# Mutating a minibinder against a DUF6176 family protein

The target was a DUF6176 family protein from Gammaproteobacteria.

Target sequence: METKLLKILLKPRSKTRVKQLINYIKKNIDQPKFEMAQKGYFWDSVFYESDQENDYLLIVLKSSDFSNIMLDDSQLVETEFRAFYNQFRKDCWHPSGYKDLEVLACFNQAMEFGIN

Starting binder sequence: SKERRKEIRKIAEKLLLKPFRLVLEHNVEEDAELKAEYKRLAKEALKELRKYMKKNGMDKMLRLALKVIAKAASQSSSSSSQ

Predicted complex (target, then binder):
Amino acid sequence: METKLLKILLKPRSKTRVKQLINYIKKNIDQPKFEMAQKGYFWDSVFYESDQENDYLLIVLKSSDFSNIMLDDSQLVETEFRAFYNQFRKDCWHPSGYKDLEVLACFNQAMEFGIN
Amino acid sequence: SKERRKEIRKIAEKLLLKPFRLVLEHNVEEDAELKAEYKRLAKEALKELRKYMKKNGMDKMLRLALKVIAKAASQSSSSSSQ
């Protein structure tokens, strides 16, 4: 299982909209689950960071193979989650974009003692 | 009509998510009888999905949804290969 971390700069005052997004996902989990299964990855965890000047949304992504993600929109079935998330990005993502943070190591399997 | 098309799409979305959820439940179920029941229910949900989408001219959406559901079914645990 491979891991990636996205760090998204948010527009000011986005925390309430982030909470609304998380609540939507919790209430409608099958929708994003279906969409991400099509693409070949999923959101493992989501964090909110605030510093003196900026707010950020951090998303831990997991995939068995990030080099084989389905990116062709014509091969995707969209759910209502897609429209909801697209509106969230339009309203809350800062136009300067996001960063894919470099993953140096993932120790989860190496540090587990195997259970057969 | 815009409203009718929106309702048709909402119903279609519910109908495609049902077999998807049932396949996922099948994949993690360890009890052989319940696992077989989830498989049977998924097949019935797929019949309903096909009927509705063909009735409403949604053949492309049906084909793509079946790809996702089939992909989910192929991700069954290693115990299913025994």
């Amino acid at each position: 299982m491979e891991t990636k971390l996205l760090k998204i700069l948010l527009k000011p005052r986005s925390k309430t909209r982030v909470k609304q997004l998380i609540n939507y996902i919790k209430k409608n989990i099958d929708q994003p689950k279906f969409e991400m299964a099509q693409k070949g990855y999923f959101w493992d965890s989501v964090f909110y960071e605030s510093d003196q000047e900026n707010d950020y949304l951090l998303i831990v992504l997991k995939s068995s193979d990030f080099s084989n993600i389905m990116l062709d929109d014509s091969q995707l079935v969209e759910t209502e989650f897609r429209a909801f998330y697209n509106q969230f990005r339009k309203d809350c993502w800062h136009p300067s974009g996001y960063k894919d943070l470099e993953v140096l190591a993932c120790f989860n399997q190496a540090m587990e003692f195997g259970i057969n | 009509s815009k409203e009718r098309r929106k309702e048709i799409r909402k119903i279609a979305e519910k109908l495609l998510l049902k077999p998807f959820r049932l396949v996922l439940e099948h994949n993690v179920e360890e009890d052989a009888e319940l696992k077989a029941e989830y498989k049977r229910l998924a097949k019935e949900a797929l019949k309903e999905l096909r009927k509705y989408m063909k009735k409403n001219g949604m053949d492309k959406m049906l084909r793509l949804a079946l790809k996702v559901i089939a992909k989910a079914a192929s991700q069954s645990s290693s115990s299913s290969s025994q």

All structures and effects on binding described here were computed by a prediction model, not measured at the bench.

## Round 1: Position 61

The first mutation was M to R at position 61, in binder helix 3, where methionine rested against target V77. With arginine in place, the binder was predicted to bind worse, and the starting design remained the running best. The variant could not be placed reliably on the target, so its contacts offered no explanation.

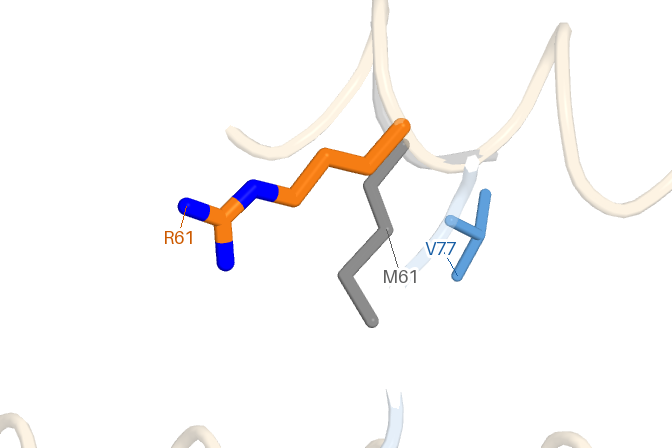
M (gray) to R (orange) at position 61, overlaid on the earlier pose beside target V77 (blue). Throughout, dashed lines are the polar contacts of just the one model drawn; a bond that most other predictions lack is treated as absent in the text.

## Round 2: Position 21

In binder helix 1, R to K at position 21 replaced an arginine salt-bridged to target D30. So mutated, the binder was expected to bind less strongly, and arginine stayed. No dependable pose emerged. Since lysine is also positive, arginine's reach or its guanidinium geometry may have mattered.

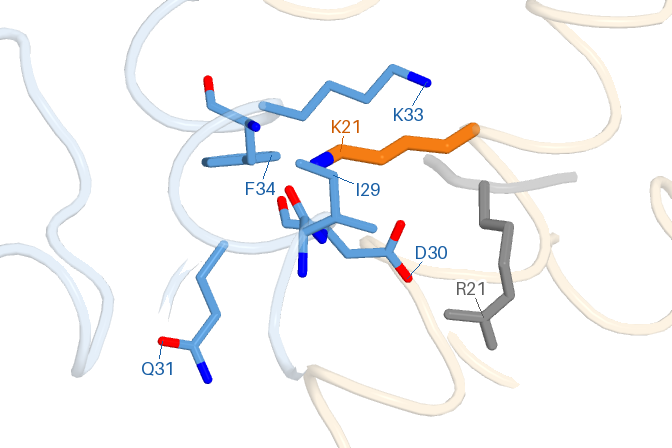
R to K at position 21, overlaid on the earlier pose near target D30, Q31, K33 and F34.

## Round 3: Position 65

A to L at position 65 enlarged a helix 3 residue that only grazed target F34 and V77. The variant's predicted grip was looser than before, and it was dropped. Its placement was uncertain, though leucine may simply have needed more room than was available.

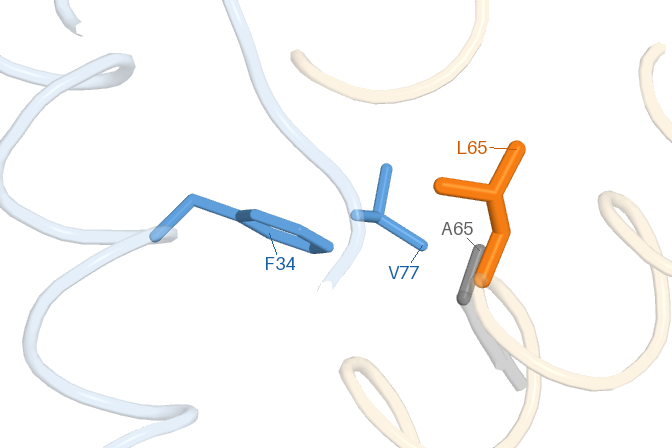
A to L at position 65, overlaid on the earlier pose with target F34 and V77.

## Round 4: Position 13

E to A at position 13 removed a helix 1 glutamate that lay against target T79 and E80, hydrogen-bonding to the E80 backbone while close to its negative side chain. Judged against the running best, the mutation improved predicted binding and was carried forward. Alanine merely brushed target V77 and E78, while binder M61 gained contact with target Q75. Relief of charge repulsion probably outweighed the lost hydrogen bond.

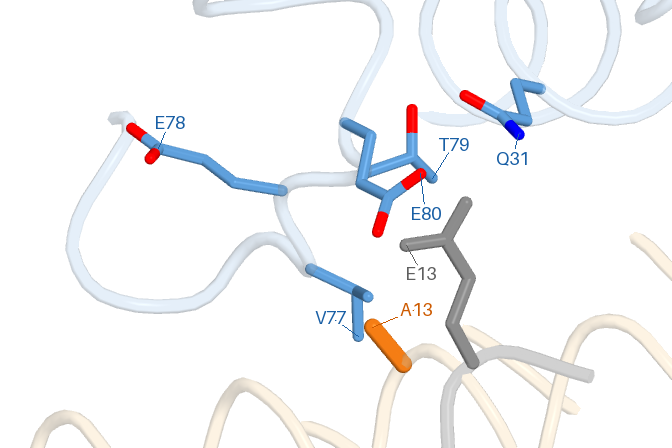
E to A at position 13, with target Q31 and V77 through E80.

## Round 5: Position 13

A to H at position 13 put a ring where alanine had skimmed target V77 and E78. With histidine there, modelled binding was worse, so alanine stayed. Histidine met target Q31 and T79, and the pose shifted. Contacts formed elsewhere, but binder L16, L17 and F20 parted from target V77, T79 and D30, respectively. The added bulk seemingly unseated helix 1.

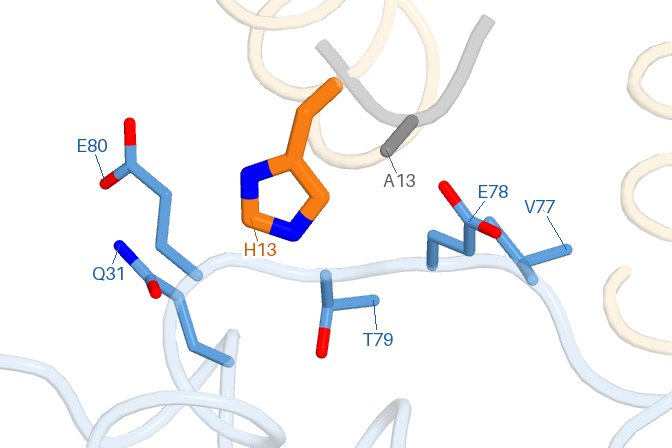
A to H at position 13, with target Q31 and V77 through E80.

## Round 6: Position 61

M to R at position 61 came up again, now with binder A13 present and methionine touching target Q75 and V77. This binder was expected to bind more strongly and became the running best. Arginine lay along target S74 through V77, hydrogen-bonding to the S74 and L76 backbone, and binder L64 picked up target Q38. Arginine can both pack and donate hydrogen bonds to carbonyls, which likely suited this stretch. The contrast with round 1 suggested that the benefit depended on the mutation at position 13.

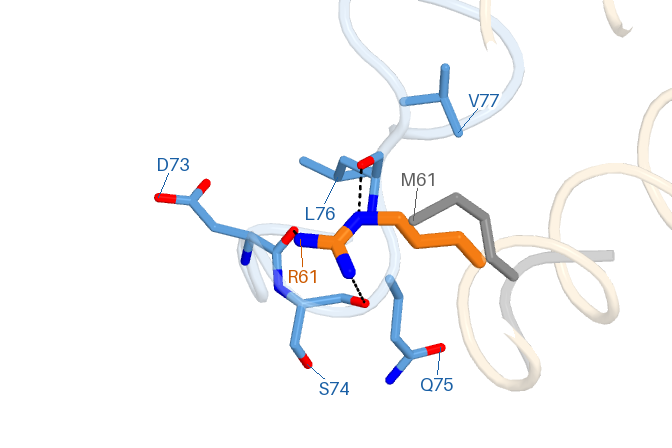
M to R at position 61, with target D73 through V77.

## Round 7: Position 16

L to Q at position 16 replaced a helix 1 leucine nestled against target F34 and V77. The variant's predicted grip was far looser, and leucine was retained. No trustworthy pose was found; a polar amide presumably made a poor partner for those hydrophobic side chains.

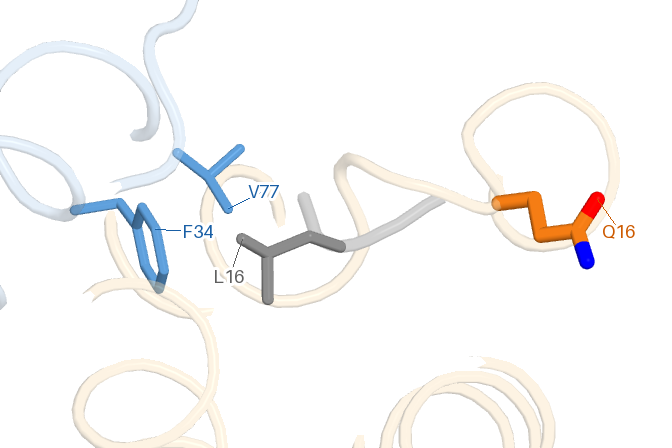
L to Q at position 16, overlaid on the earlier pose with target F34 and V77.

## Round 8: Position 64

L to I at position 64 reshaped a helix 3 residue contacting target Q38 and Q75. Against the running best, it diminished computed binding and was set aside. Isoleucine kept target Q38 but traded Q75 for L76. Binder R21 lost its bridge to target D30, and binder R61 its packing against target S74. Branching nearer the backbone may have disturbed the fit.

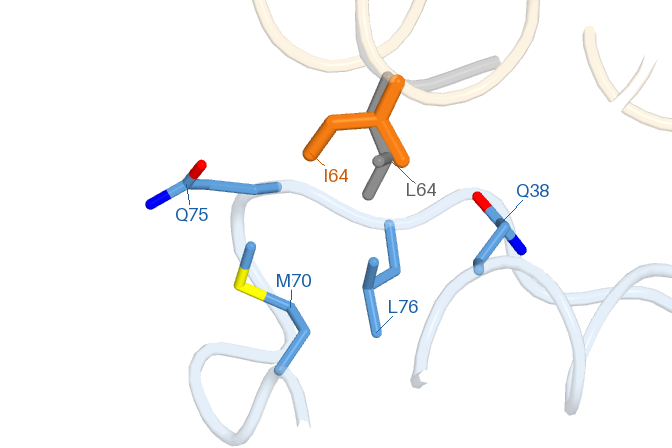
L to I at position 64, with target Q38, M70, Q75 and L76.

## Round 9: Position 65

A to G at position 65 removed a methyl group that by now sat against target F34. With glycine in place, the binder was predicted to bind far better, and the mutation was kept. Glycine made only glancing contact with that ring. No new contact explained the gain, though less bulk may have let helix 3 settle more comfortably.

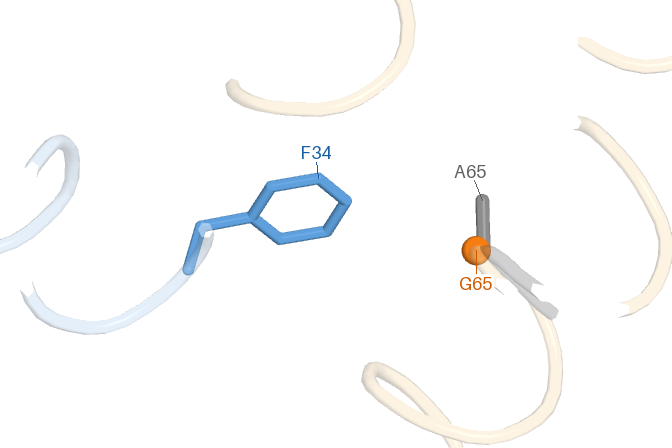
A to G at position 65, with target F34.

## Round 10: Position 66

L to I at position 66 altered a helix 3 residue with no consistent target contact. The mutated binder was expected to bind much less strongly and was discarded. Isoleucine also stayed off the target, yet binder R21 lost its bridge to target D30, and binder R61 lost packing against target S74 and a backbone hydrogen bond it had acquired to target D73. The effect was probably indirect, through the binder's own packing.

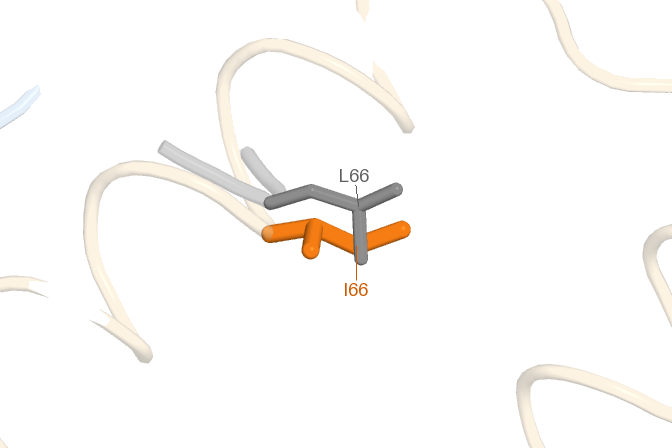
L to I at position 66, with no target residue near enough to draw.

## Round 11: Position 64

L to I at position 64 returned, now beside binder G65, with leucine still against target Q38 and Q75. The modelled grip was again looser, so leucine remained. Isoleucine held those partners and added target L76, but binder R61 lost its bond to target D73 and its packing against S74. The cost apparently fell on the neighbouring arginine.

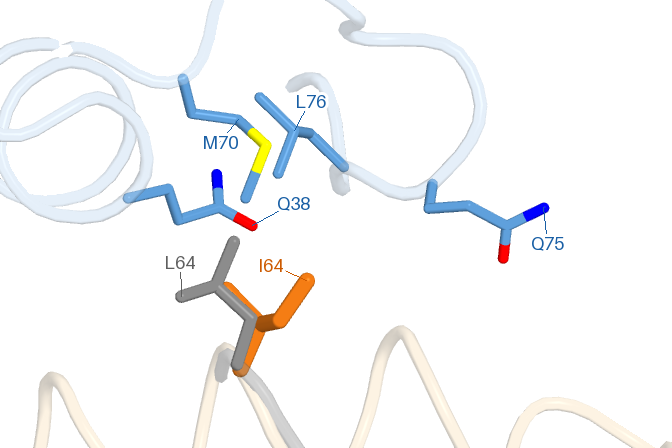
L to I at position 64, with target Q38, M70, Q75 and L76.

## Round 12: Position 19

P to A at position 19 replaced a helix 1 proline that made no lasting contact with the target. Compared with the running best, predicted binding fell sharply, and proline stayed. Alanine did not engage the target either, while binder L16 lost target F34 and binder L17 lost target D30 and Q31. Proline may have shaped the helix to present those leucines.

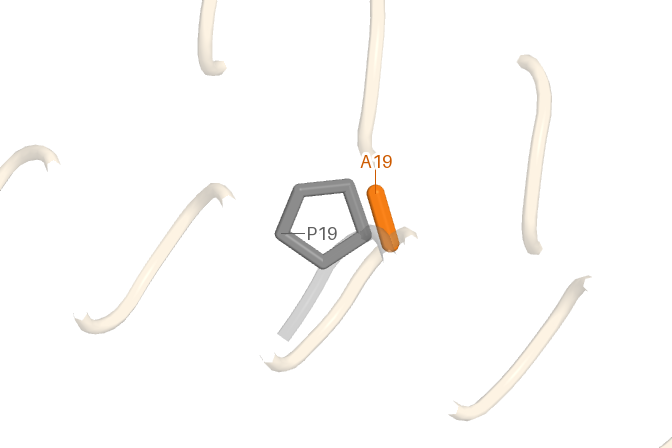
P to A at position 19, with no target residue near enough to draw.

## Round 13: Position 21

R to I at position 21 exchanged the salt-bridge partner of target D30 for a branched hydrocarbon. With isoleucine there, computed binding was far worse, and the variant was dropped. It had no well-defined pose, plausibly because isoleucine cannot pair with a carboxylate.

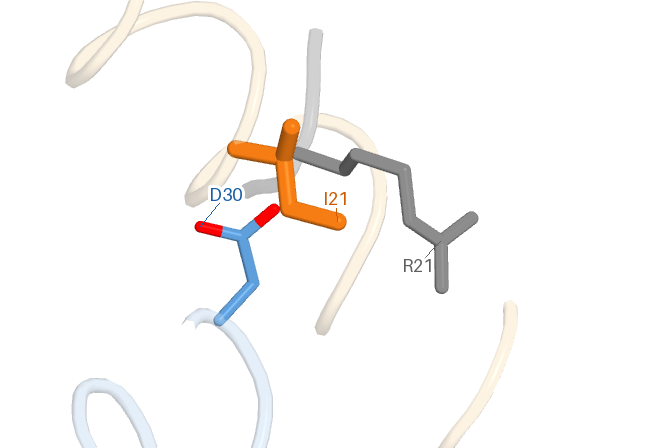
R to I at position 21, overlaid on the earlier pose with target D30.

## Round 14: Position 24

L to T at position 24 shortened a helix 1 side chain leaning on target D30. The resulting binder was expected to bind far less strongly, so leucine was kept. Threonine just reached target K33, binder F20 lost target D30, and binder R61 gave up contacts with target D73 and S74. Leucine's length and preference for helices probably supported this part of the interface.

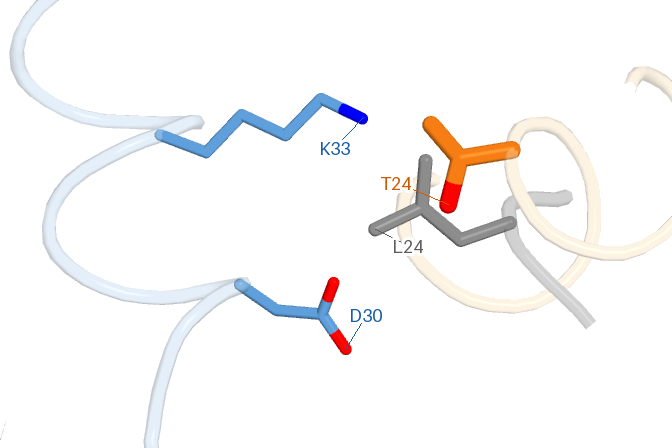
L to T at position 24, with target D30 and K33.

## Round 15: Position 64

L to D at position 64 placed a charge where leucine met target Q38 and Q75. The variant's predicted grip was much looser, and it went no further. Aspartate found no stable partner, the pose moved, and binder R61 lost its bonds to the target backbone at D73 and L76. A short carboxylate, costly to bury, likely could not replace leucine's packing.

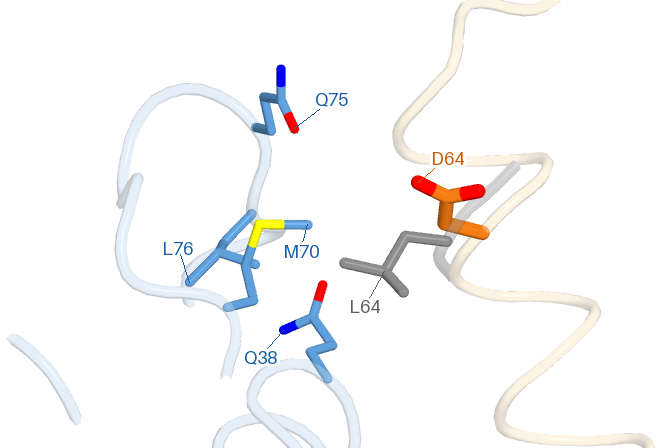
L to D at position 64, with target Q38, M70, Q75 and L76.

## Round 16: Position 21

R to N at position 21 substituted a short amide for the arginine paired with target D30. Judged against the running best, it greatly diminished modelled binding and was not kept. Asparagine still touched that aspartate and hydrogen-bonded to it, but a neutral bond was apparently no substitute for the salt bridge.

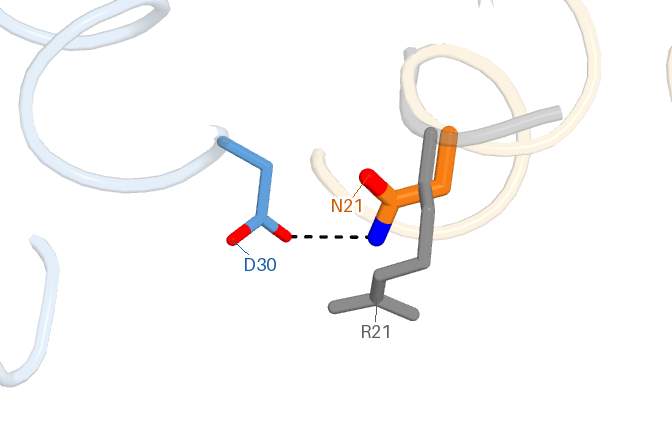
R to N at position 21, with target D30.

## Round 17: Position 65

G to W at position 65 introduced an indole where glycine scarcely met target F34. With tryptophan in place, the binder was predicted to bind far worse, and glycine stayed. No reliable arrangement emerged, but crowding would fit the results with both alanine and leucine.

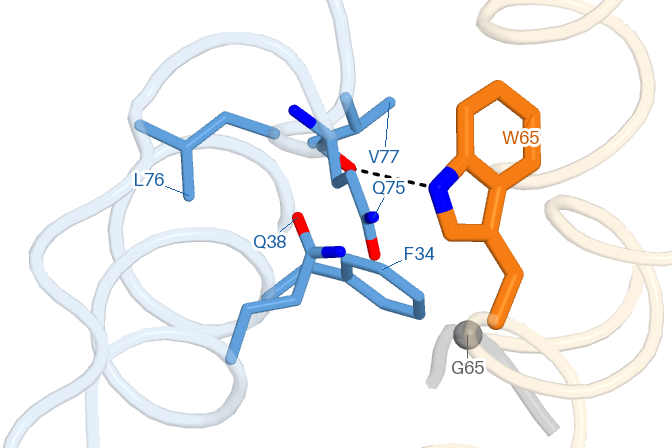
G to W at position 65, overlaid on the earlier pose with target F34, Q38 and Q75 through V77.

## Round 18: Position 21

R to Q at position 21 put a longer amide than asparagine in place of the arginine bridging to target D30. This binder was expected to bind much less strongly, leaving the running best unchanged. Its pose was unresolved; the extra length seemingly could not make up for the missing guanidinium.

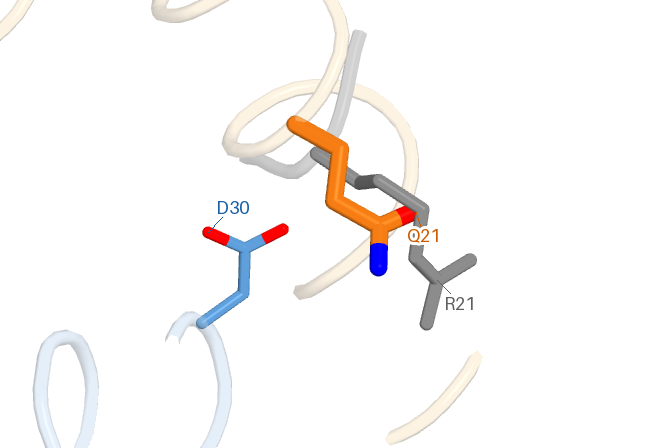
R to Q at position 21, overlaid on the earlier pose with target D30.

## Round 19: Position 61

R to Y at position 61 replaced the arginine that ran along target S74 through V77 and bonded to the backbone of D73, S74 and L76. The variant's computed grip was far looser, so arginine remained. Tyrosine kept only target V77, and binder L64 lost target Q38 and Q75. Binder R9 took over the backbone bonds, which suggested that they were not enough without the helix 3 packing.

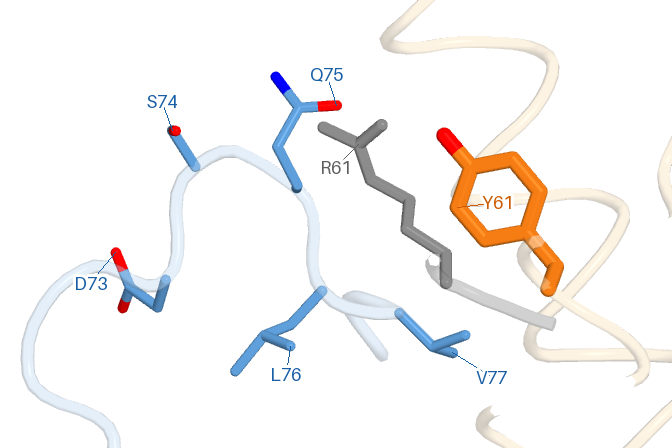
R to Y at position 61, with target D73 through V77.

## The best design and what the target wanted

The overall best came from round 9 and carried E to A at position 13, M to R at position 61 and A to G at position 65. It was predicted to bind far better than the start, with a confidently modelled interface.

Final binder sequence: SKERRKEIRKIAAKLLLKPFRLVLEHNVEEDAELKAEYKRLAKEALKELRKYMKKNGMDKRLRLGLKVIAKAASQSSSSSSQ

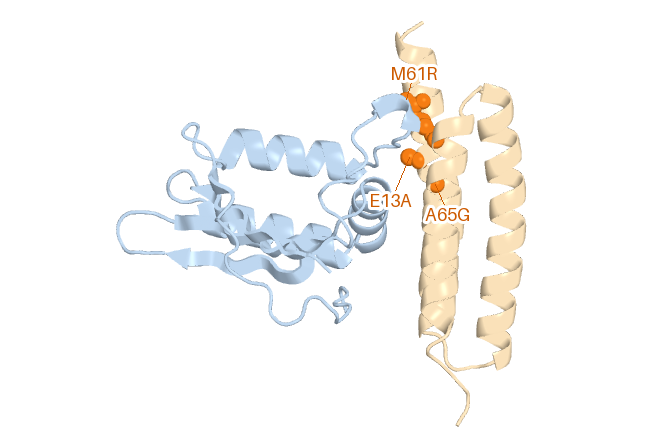
The final complex, with the target pale blue, the binder pale orange and side chains that differ from the start as orange spheres.

The predictions favored hydrophobic side chains around target F34, supplied by binder L16, L17, F20 and V68, although only L16 among these was mutated. They favored arginine at binder position 21 to pair with target D30, with leucine at 24 alongside. Once position 13 was alanine, they also favored arginine at 61 to bond to the target backbone at D73, S74 and L76. Leucine was preferred at 64, against target Q38 and Q75, and glycine at 65, next to target F34.

On the binder, the predictions argued against negative charge or bulk at 13, bulk at 65, the polar replacements tried at 16, 24 and 64, and even conservative swaps at 21 and 64. They also favored keeping P19 and L66, which probably shaped the interface without steadily touching the target.